# Editing a minibinder against RecX

The target is the regulatory protein RecX from Agarivorans.

Target sequence: MTNRSALHTTIDLLSRRSYSQQQLLQKLRQKGYQDDEVSDALEYAQQNAWLDDRSYAASLTRARVSKGYGKNYIKQYLQTKGISGDLAIEVLEQDDWDWYQAIELCFNKKFKQGLPSDRMQKQKCTAYLFRRGFDFELINILYSELQQQ

Starting binder sequence: NPYGNYTSDEIYDIVEQGEEEAGVDEENIFDVLYELLRKLGVSEEEADLIMLGILFGSEEEKEKAHAKVAEAFSSYSREELIKIAKEVAKNQ

The predicted pose of the binder on its target:
């Protein structure tokens, strides 16, 4: 809407969903706003806490952890959403993410019959957990725990 | 020639547009990318290595992994890739 100020467009976009600063910058540029207008609108949104990359990253992380995704998946996922790599690492290193619960959830959704005893099927299980972003150390912890049951 | 050298940004834009057209809210972007590579004929082993580079690699390793994705995509138009990504996303 070229007749609307960048600020009005920013308010409208943010009323519908959350955005990273980079996503919102790109959307405003796509709509034809000049760089100084975009800068001013983003600064205003930040000052009013309508735009908060850390809060957005934490929200995205919570949603993915609750669905059984691992740290490495989420790190790259956040970057596809315009979150800086440094901020993504900072959010993911918080103590309030239960990575073991996440891998356990991921495993139980896919392998309802438990850990395969067959070597080939176990290797496929490991590859699957890797693709969901879990590192080898956590996978081994999971397998150790499963073998004690 | 409409087929191109896809950048990493374009690769993820294609996958995201496929997800959007499929109406999928979970944003399974790397799962969809893996399956898209498989649909394009990339072997399981090679697709796994590509995903390792993307998810666990150094910046150099990620660049090489994205170059391999771009190579696999290079014989397809953007529209063809979005269609395949949509189909893959629906099956996630």
């Amino acid at each position: 809407m070229t007749n609307r100020s960048a600020l009005h467009t920013t308010i409208d976009l943010l009323s519908r969903r959350s955005y990273s600063q980079q996503q919102l910058l790109q959307k405003l540029r796509q709509k034809g706003y000049q760089d100084d207008e975009v800068s001013d609108a983003l600064e205003y949104a930040q000052q009013n806490a309508w735009l908060d990359d850390r809060s957005y990253a934490a929200s995205l992380t919570r949603a993915r952890v609750s669905k059984g995704y691992g740290k490495n998946y989420i790190k790259q996922y956040l970057q596809t959403k315009g979150i800086s790599g440094d901020l993504a690492i900072e959010v993911l290193e918080q103590d309030d993410w239960d990575w073991y619960q996440a891998i356990e959830l991921c495993f139980n959704k896919k392998f309802k019959q438990g850990l395969p005893s067959d070597r080939m099927q176990k290797q496929k299980c490991t590859a699957y957990l890797f693709r969901r972003g879990f590192d080898f150390e956590l996978i081994n912890i999971l397998y150790s725990e499963l073998q004690q049951q | 020639n409409p087929y191109g050298n896809y950048t990493s940004d374009e690769i993820y834009d294609i996958v995201e547009q496929g997800e959007e057209e499929a109406g999928v809210d979970e944003e399974n972007i790397f799962d969809v990318l893996y399956e898209l590579l498989r649909k394009l004929g990339v072997s399981e082993e090679e697709a796994d290595l590509i995903m390792l580079g993307i998810l666990f690699g150094s910046e150099e390793e990620k660049e090489k992994a994205h170059a391999k994705v771009a190579e696999a995509f290079s014989s397809y138009s953007r529209e063809e890739l979005i269609k395949i990504a949509k189909e893959v996303a629906k099956n996630q």

All structures and binding outcomes here are computed predictions, not measurements.

## F30H

Problem: Is predicted binding to RecX worse or better with F30H?

Solution: Far worse. In the binder's second helix, F30 rests against target Y73, Q76 and Y77, and its backbone hydrogen-bonds to Y73. The mutant cannot be placed reliably on RecX, suggesting that a smaller, more polar ring suits this patch poorly. The starting binder remains the template, the best design so far, on which each mutant is built and judged.

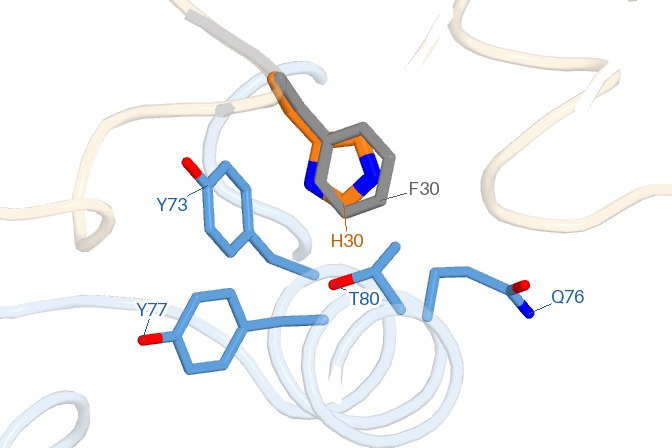
F30H laid onto the template's pose, with the old side chain gray, the new one orange and target Y73, Q76, Y77 and T80 blue. Dashes in these pictures mark polar contacts in a single prediction; the text follows the consensus of the predictions, so the two can differ.

## E27S+D31P

Problem: How would binding shift if the binder took on E27S+D31P?

Solution: It is predicted to weaken. Binder E27 only grazes target R64 and Y73, while binder D31 forms a salt bridge with target R132. The mutant's placement is uncertain. Proline removes a charge and may distort helix 2, but the two edits' effects cannot be separated.

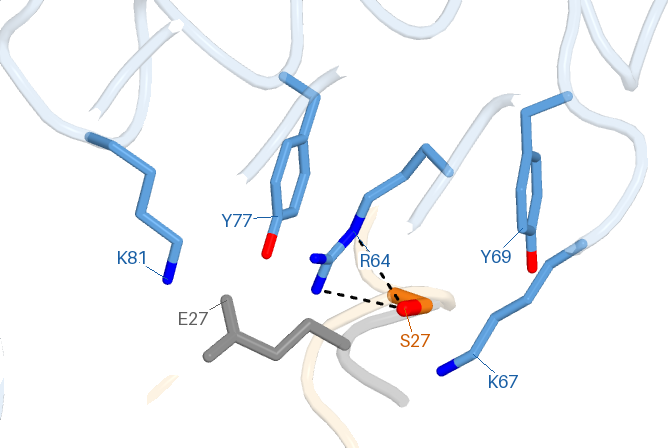
E27S, with target R64, K67, Y69, Y77 and K81.

## E26D

Problem: Is binding lost with E26D?

Solution: No, it is predicted to hold steady. In the binder's loop, E26 brushes target R64, whereas the shorter D26 hydrogen-bonds to target Y77 and pairs with K81. These new contacts bring no clear benefit, so the template keeps E26.

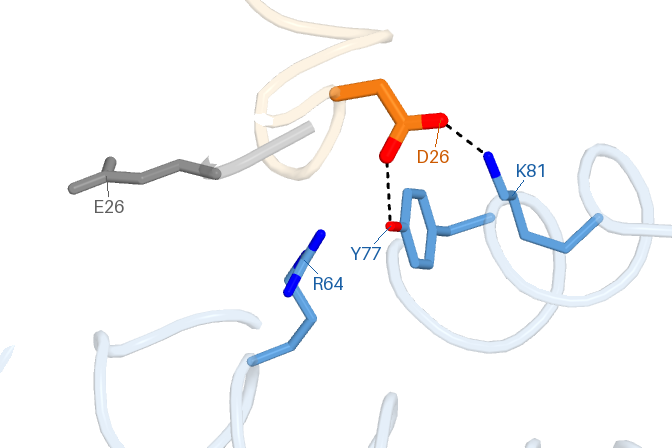
E26D, with the old binder laid onto the new pose beside target R64, Y77 and K81.

## D31S

Problem: At a best estimate, does D31S strengthen, weaken or preserve binding?

Solution: It weakens binding, by this prediction. Serine gives up the salt bridge to target R132 and only skims Y73. Binder F30 also loses its backbone bond to target Y73. New hydrogen bonds from binder E27 and N28 to target R64 and Y73, respectively, apparently fail to compensate.

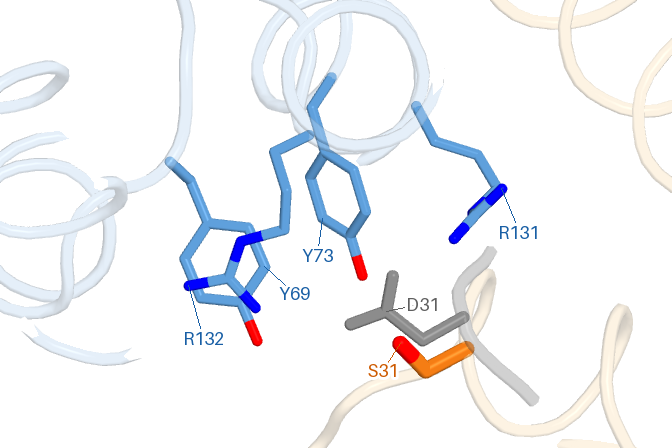
D31S, with target Y69, Y73, R131 and R132.

## N28E+D48N

Problem: Is modelled binding worse or better with N28E+D48N?

Solution: Better. In the binder's loop, position 28 trades a hydrogen bond to target Y69 for light contact with Y69 and Y73. In helix 3, position 48 now meets target R131 through a hydrogen bond instead of a salt bridge. Binder E27 meanwhile gains a salt bridge to target R64, which may explain the improvement. Neither edit can be credited alone, and both enter the template.

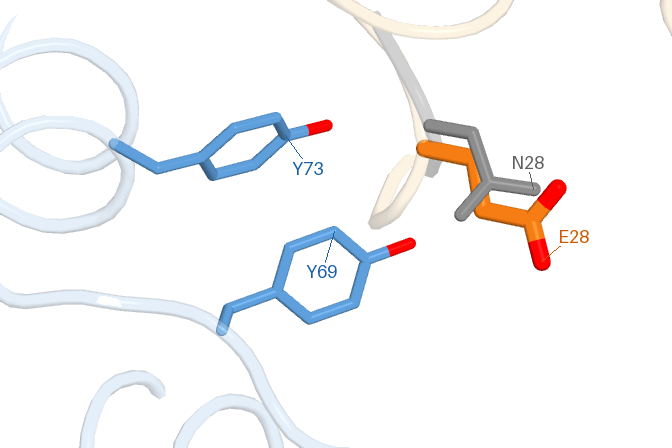
N28E, with target Y69 and Y73.

## F56H

Problem: How would binding respond to F56H?

Solution: It is predicted to weaken sharply. From binder helix 3, F56 nestles against target N72, F130, G133, F134 and D135. With histidine, no dependable bound arrangement emerges. This patch probably favors a large nonpolar ring.

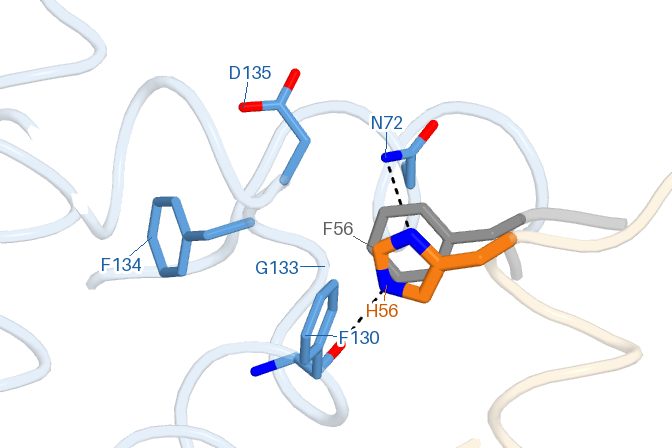
F56H, with target N72, F130, G133, F134 and D135.

## R38L

Problem: Is binding lost with R38L?

Solution: No, predicted binding improves, and R38L joins the template. Neither arginine nor leucine at this helix 2 position keeps in contact with RecX, and binder I29 stops packing against target Y77. The contacts do not explain the gain.

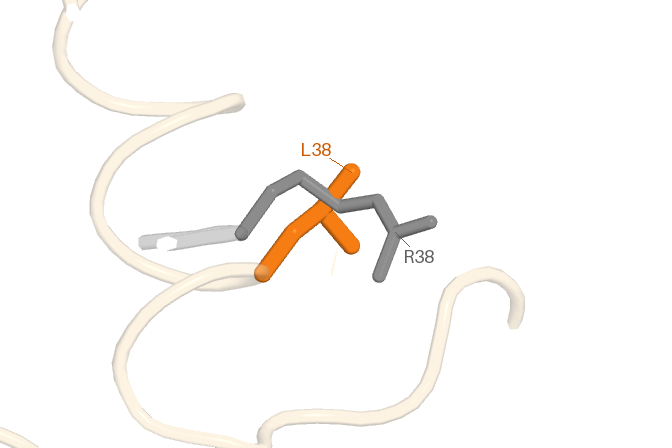
R38L, with no target residue near enough to draw.

## E27G

Problem: Is E27G expected to strengthen, weaken or preserve binding?

Solution: Strengthen it greatly, by this estimate. In the current template, E27 lies against target R64 and K67, forming salt bridges with both, and its backbone bonds to target Y73. Glycine loses the side-chain contacts but makes backbone hydrogen bonds to both R64 and Y73.

Binder D25 takes over the salt bridge to R64, and binder I29 returns to target Y77. Glycine's flexibility and lack of bulk may let the loop settle more comfortably. E27G is carried forward.

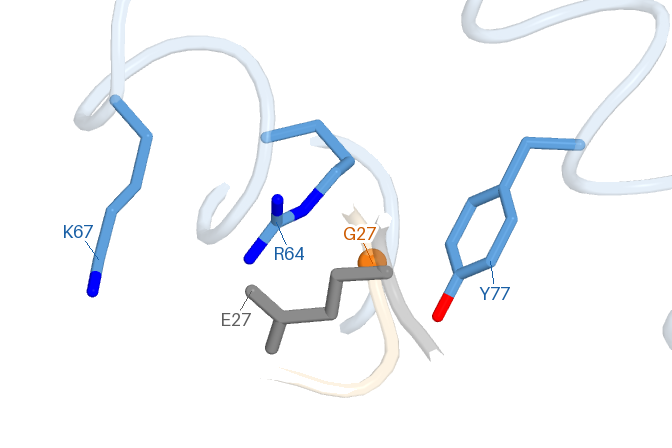
E27G, with target R64, K67 and Y77.

## D9N

Problem: Is predicted binding worse or better with D9N?

Solution: Neither; it is about the same. This position in binder helix 1 makes no lasting contact with RecX as either residue, so its charge seems to matter little. The template keeps D9.

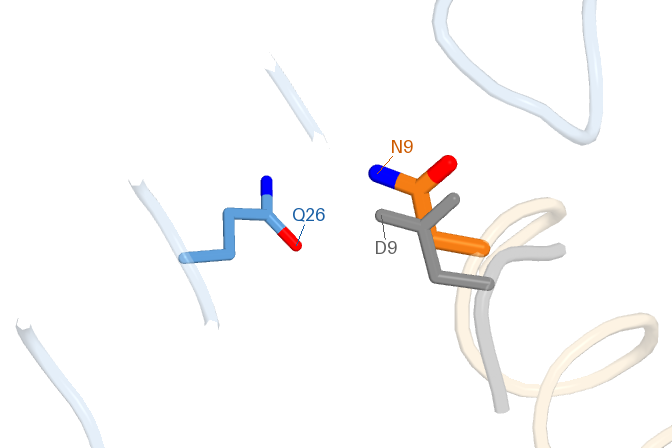
D9N, with target Q26.

## F30Y

Problem: How would binding shift if the binder took on F30Y?

Solution: It is predicted to fall steeply. Tyrosine keeps the contacts with target Y73, Q76 and Y77 and adds a hydrogen bond to the Q76 backbone. However, target T80 loses its packing with both this ring and binder Y12, and binder I29 leaves target Y77. The extra hydroxyl may disturb a snug fit.

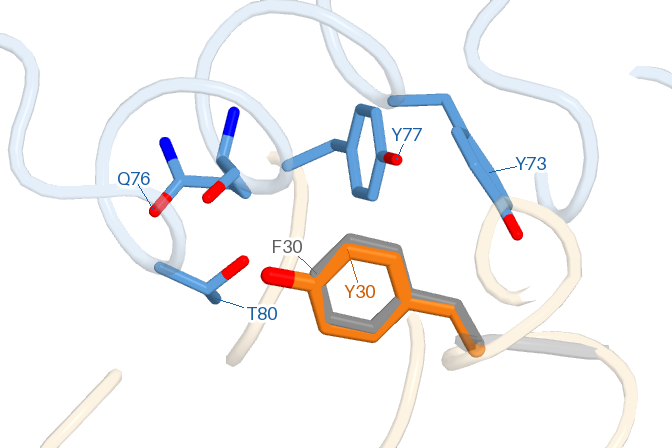
F30Y, with target Y73, Q76, Y77 and T80.

## E44A

Problem: Is binding lost with E44A?

Solution: No, it is preserved in the prediction. E44, in binder helix 3, hardly reaches target K124, and alanine makes no consistent contact. There seems to be little to lose here, and the template is unchanged.

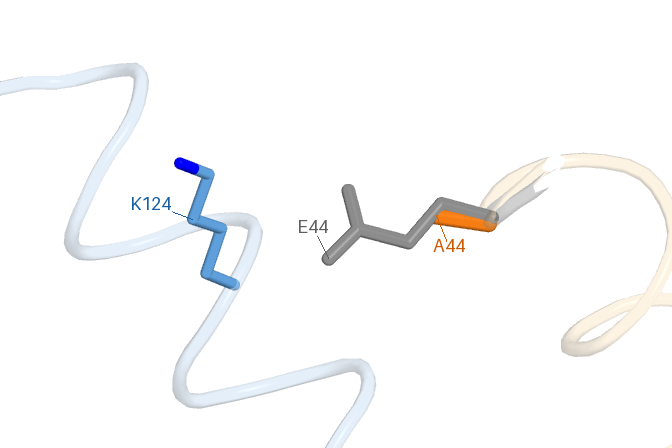
E44A, with target K124.

## F56P

Problem: At a best estimate, does F56P strengthen, weaken or preserve binding?

Solution: It weakens predicted binding. Proline still meets target F130 but loses N72, G133, F134 and D135, again suggesting that the binder needs phenylalanine's broad nonpolar face. The contacts leave unexplained why proline costs less than histidine did.

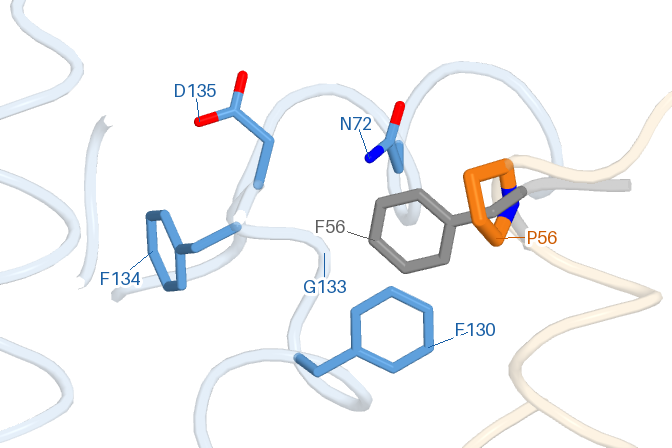
F56P, with target N72, F130, G133, F134 and D135.

## I54L

Problem: Is computed binding worse or better with I54L?

Solution: Neither. These similarly sized nonpolar residues both just brush target Q76 from binder helix 3. Binder F30 loses its contact with target T80 at no evident cost. The template retains I54.

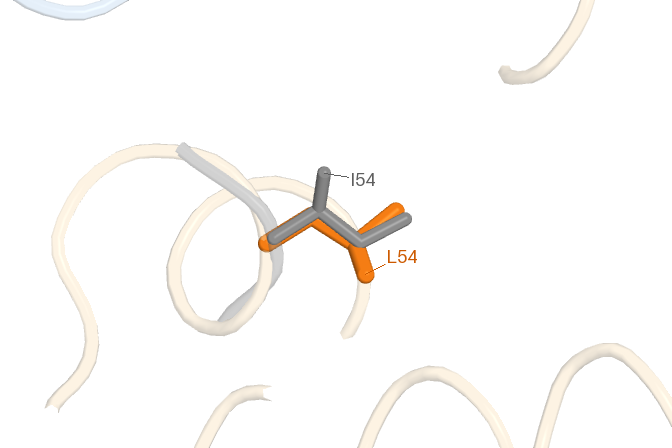
I54L, with no target residue near enough to draw.

## D31Y

Problem: How would binding respond to D31Y?

Solution: It is predicted to weaken greatly. In the template, D31 hydrogen-bonds to target Y69 and pairs with R132. The bulky, neutral tyrosine does neither and only grazes target Y73, although binder E28 picks up a bond to Y69. Every mutant lacking D31 has fared worse, which points to a need for a small acidic side chain.

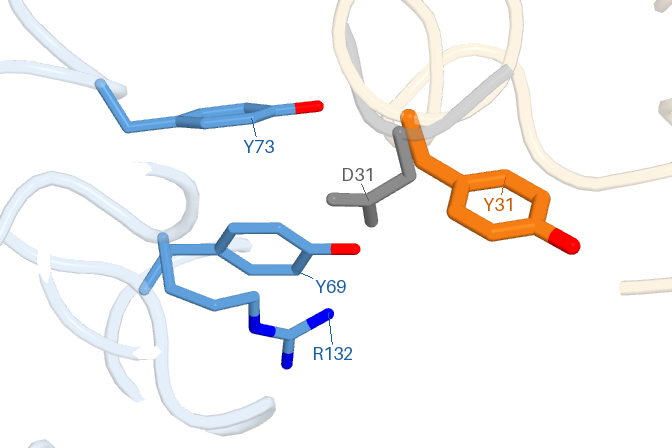
D31Y, with target Y69, Y73 and R132.

## Y12F

Problem: Is binding lost with Y12F?

Solution: No, modelled binding stays about level. Either ring in binder helix 1 leans on target T80, so the hydroxyl looks dispensable, even though binder F30 loses its own T80 contact. Y12 stays in the template.

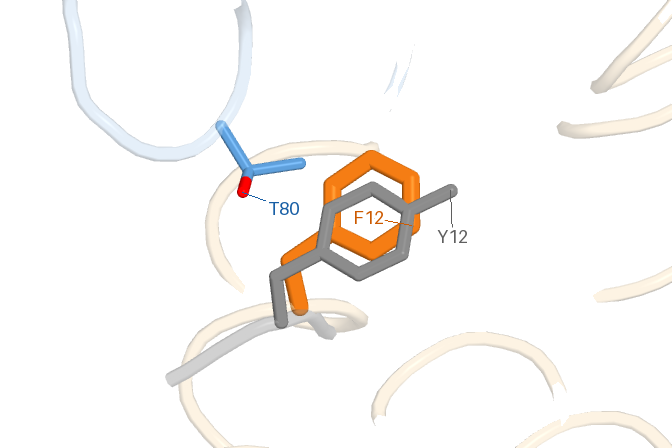
Y12F, with target T80.

## G27Y

Problem: Is G27Y expected to strengthen, weaken or preserve binding?

Solution: Weaken it, by this estimate. Tyrosine lies against target R64, K67 and Y69 and keeps the backbone bond to Y73. But R64 loses both its bond to this position's backbone and its salt bridge with binder D25. A bulky side chain probably obstructs the loop arrangement that glycine allows.

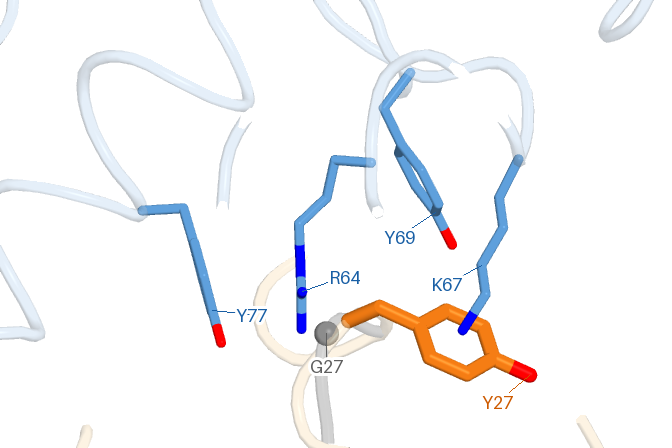
G27Y, with target R64, K67, Y69 and Y77.

## What RecX wants from a binder

The best design carries E27G+N28E+R38L+D48N. It is predicted to bind far better than the starting binder, with a confidently modelled interface.

Final sequence: NPYGNYTSDEIYDIVEQGEEEAGVDEGEIFDVLYELLLKLGVSEEEANLIMLGILFGSEEEKEKAHAKVAEAFSSYSREELIKIAKEVAKNQ

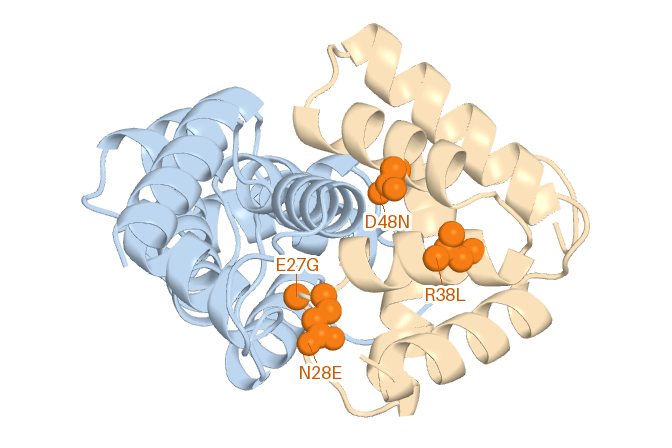
The final complex, with RecX pale blue, the binder pale orange and side chains that differ from the start as orange spheres.

The predictions favor phenylalanine at two binder positions: F30 against target Y73, Q76 and Y77, and F56 against the patch around target F130 and F134. They also favor aspartate at 31, facing target Y69 and R132. In the loop, they favor glycine at 27, whose backbone bonds to target R64 and Y73 while binder D25 pairs with R64 and K67.

Around these anchors, binder Y34, N48, M51 and L55 meet target R131, and binder E16, L52 and K62 meet target K81, F130 and Q76, respectively, though none is tested alone. L38 and the E28/N48 pair are worth keeping for less certain reasons. The edits tried at binder positions 9, 12, 26, 44 and 54 make little difference.

The predictions argue against polar rings at binder position 30, histidine or proline at 56, tyrosine at 27 and removing the negative charge at 31.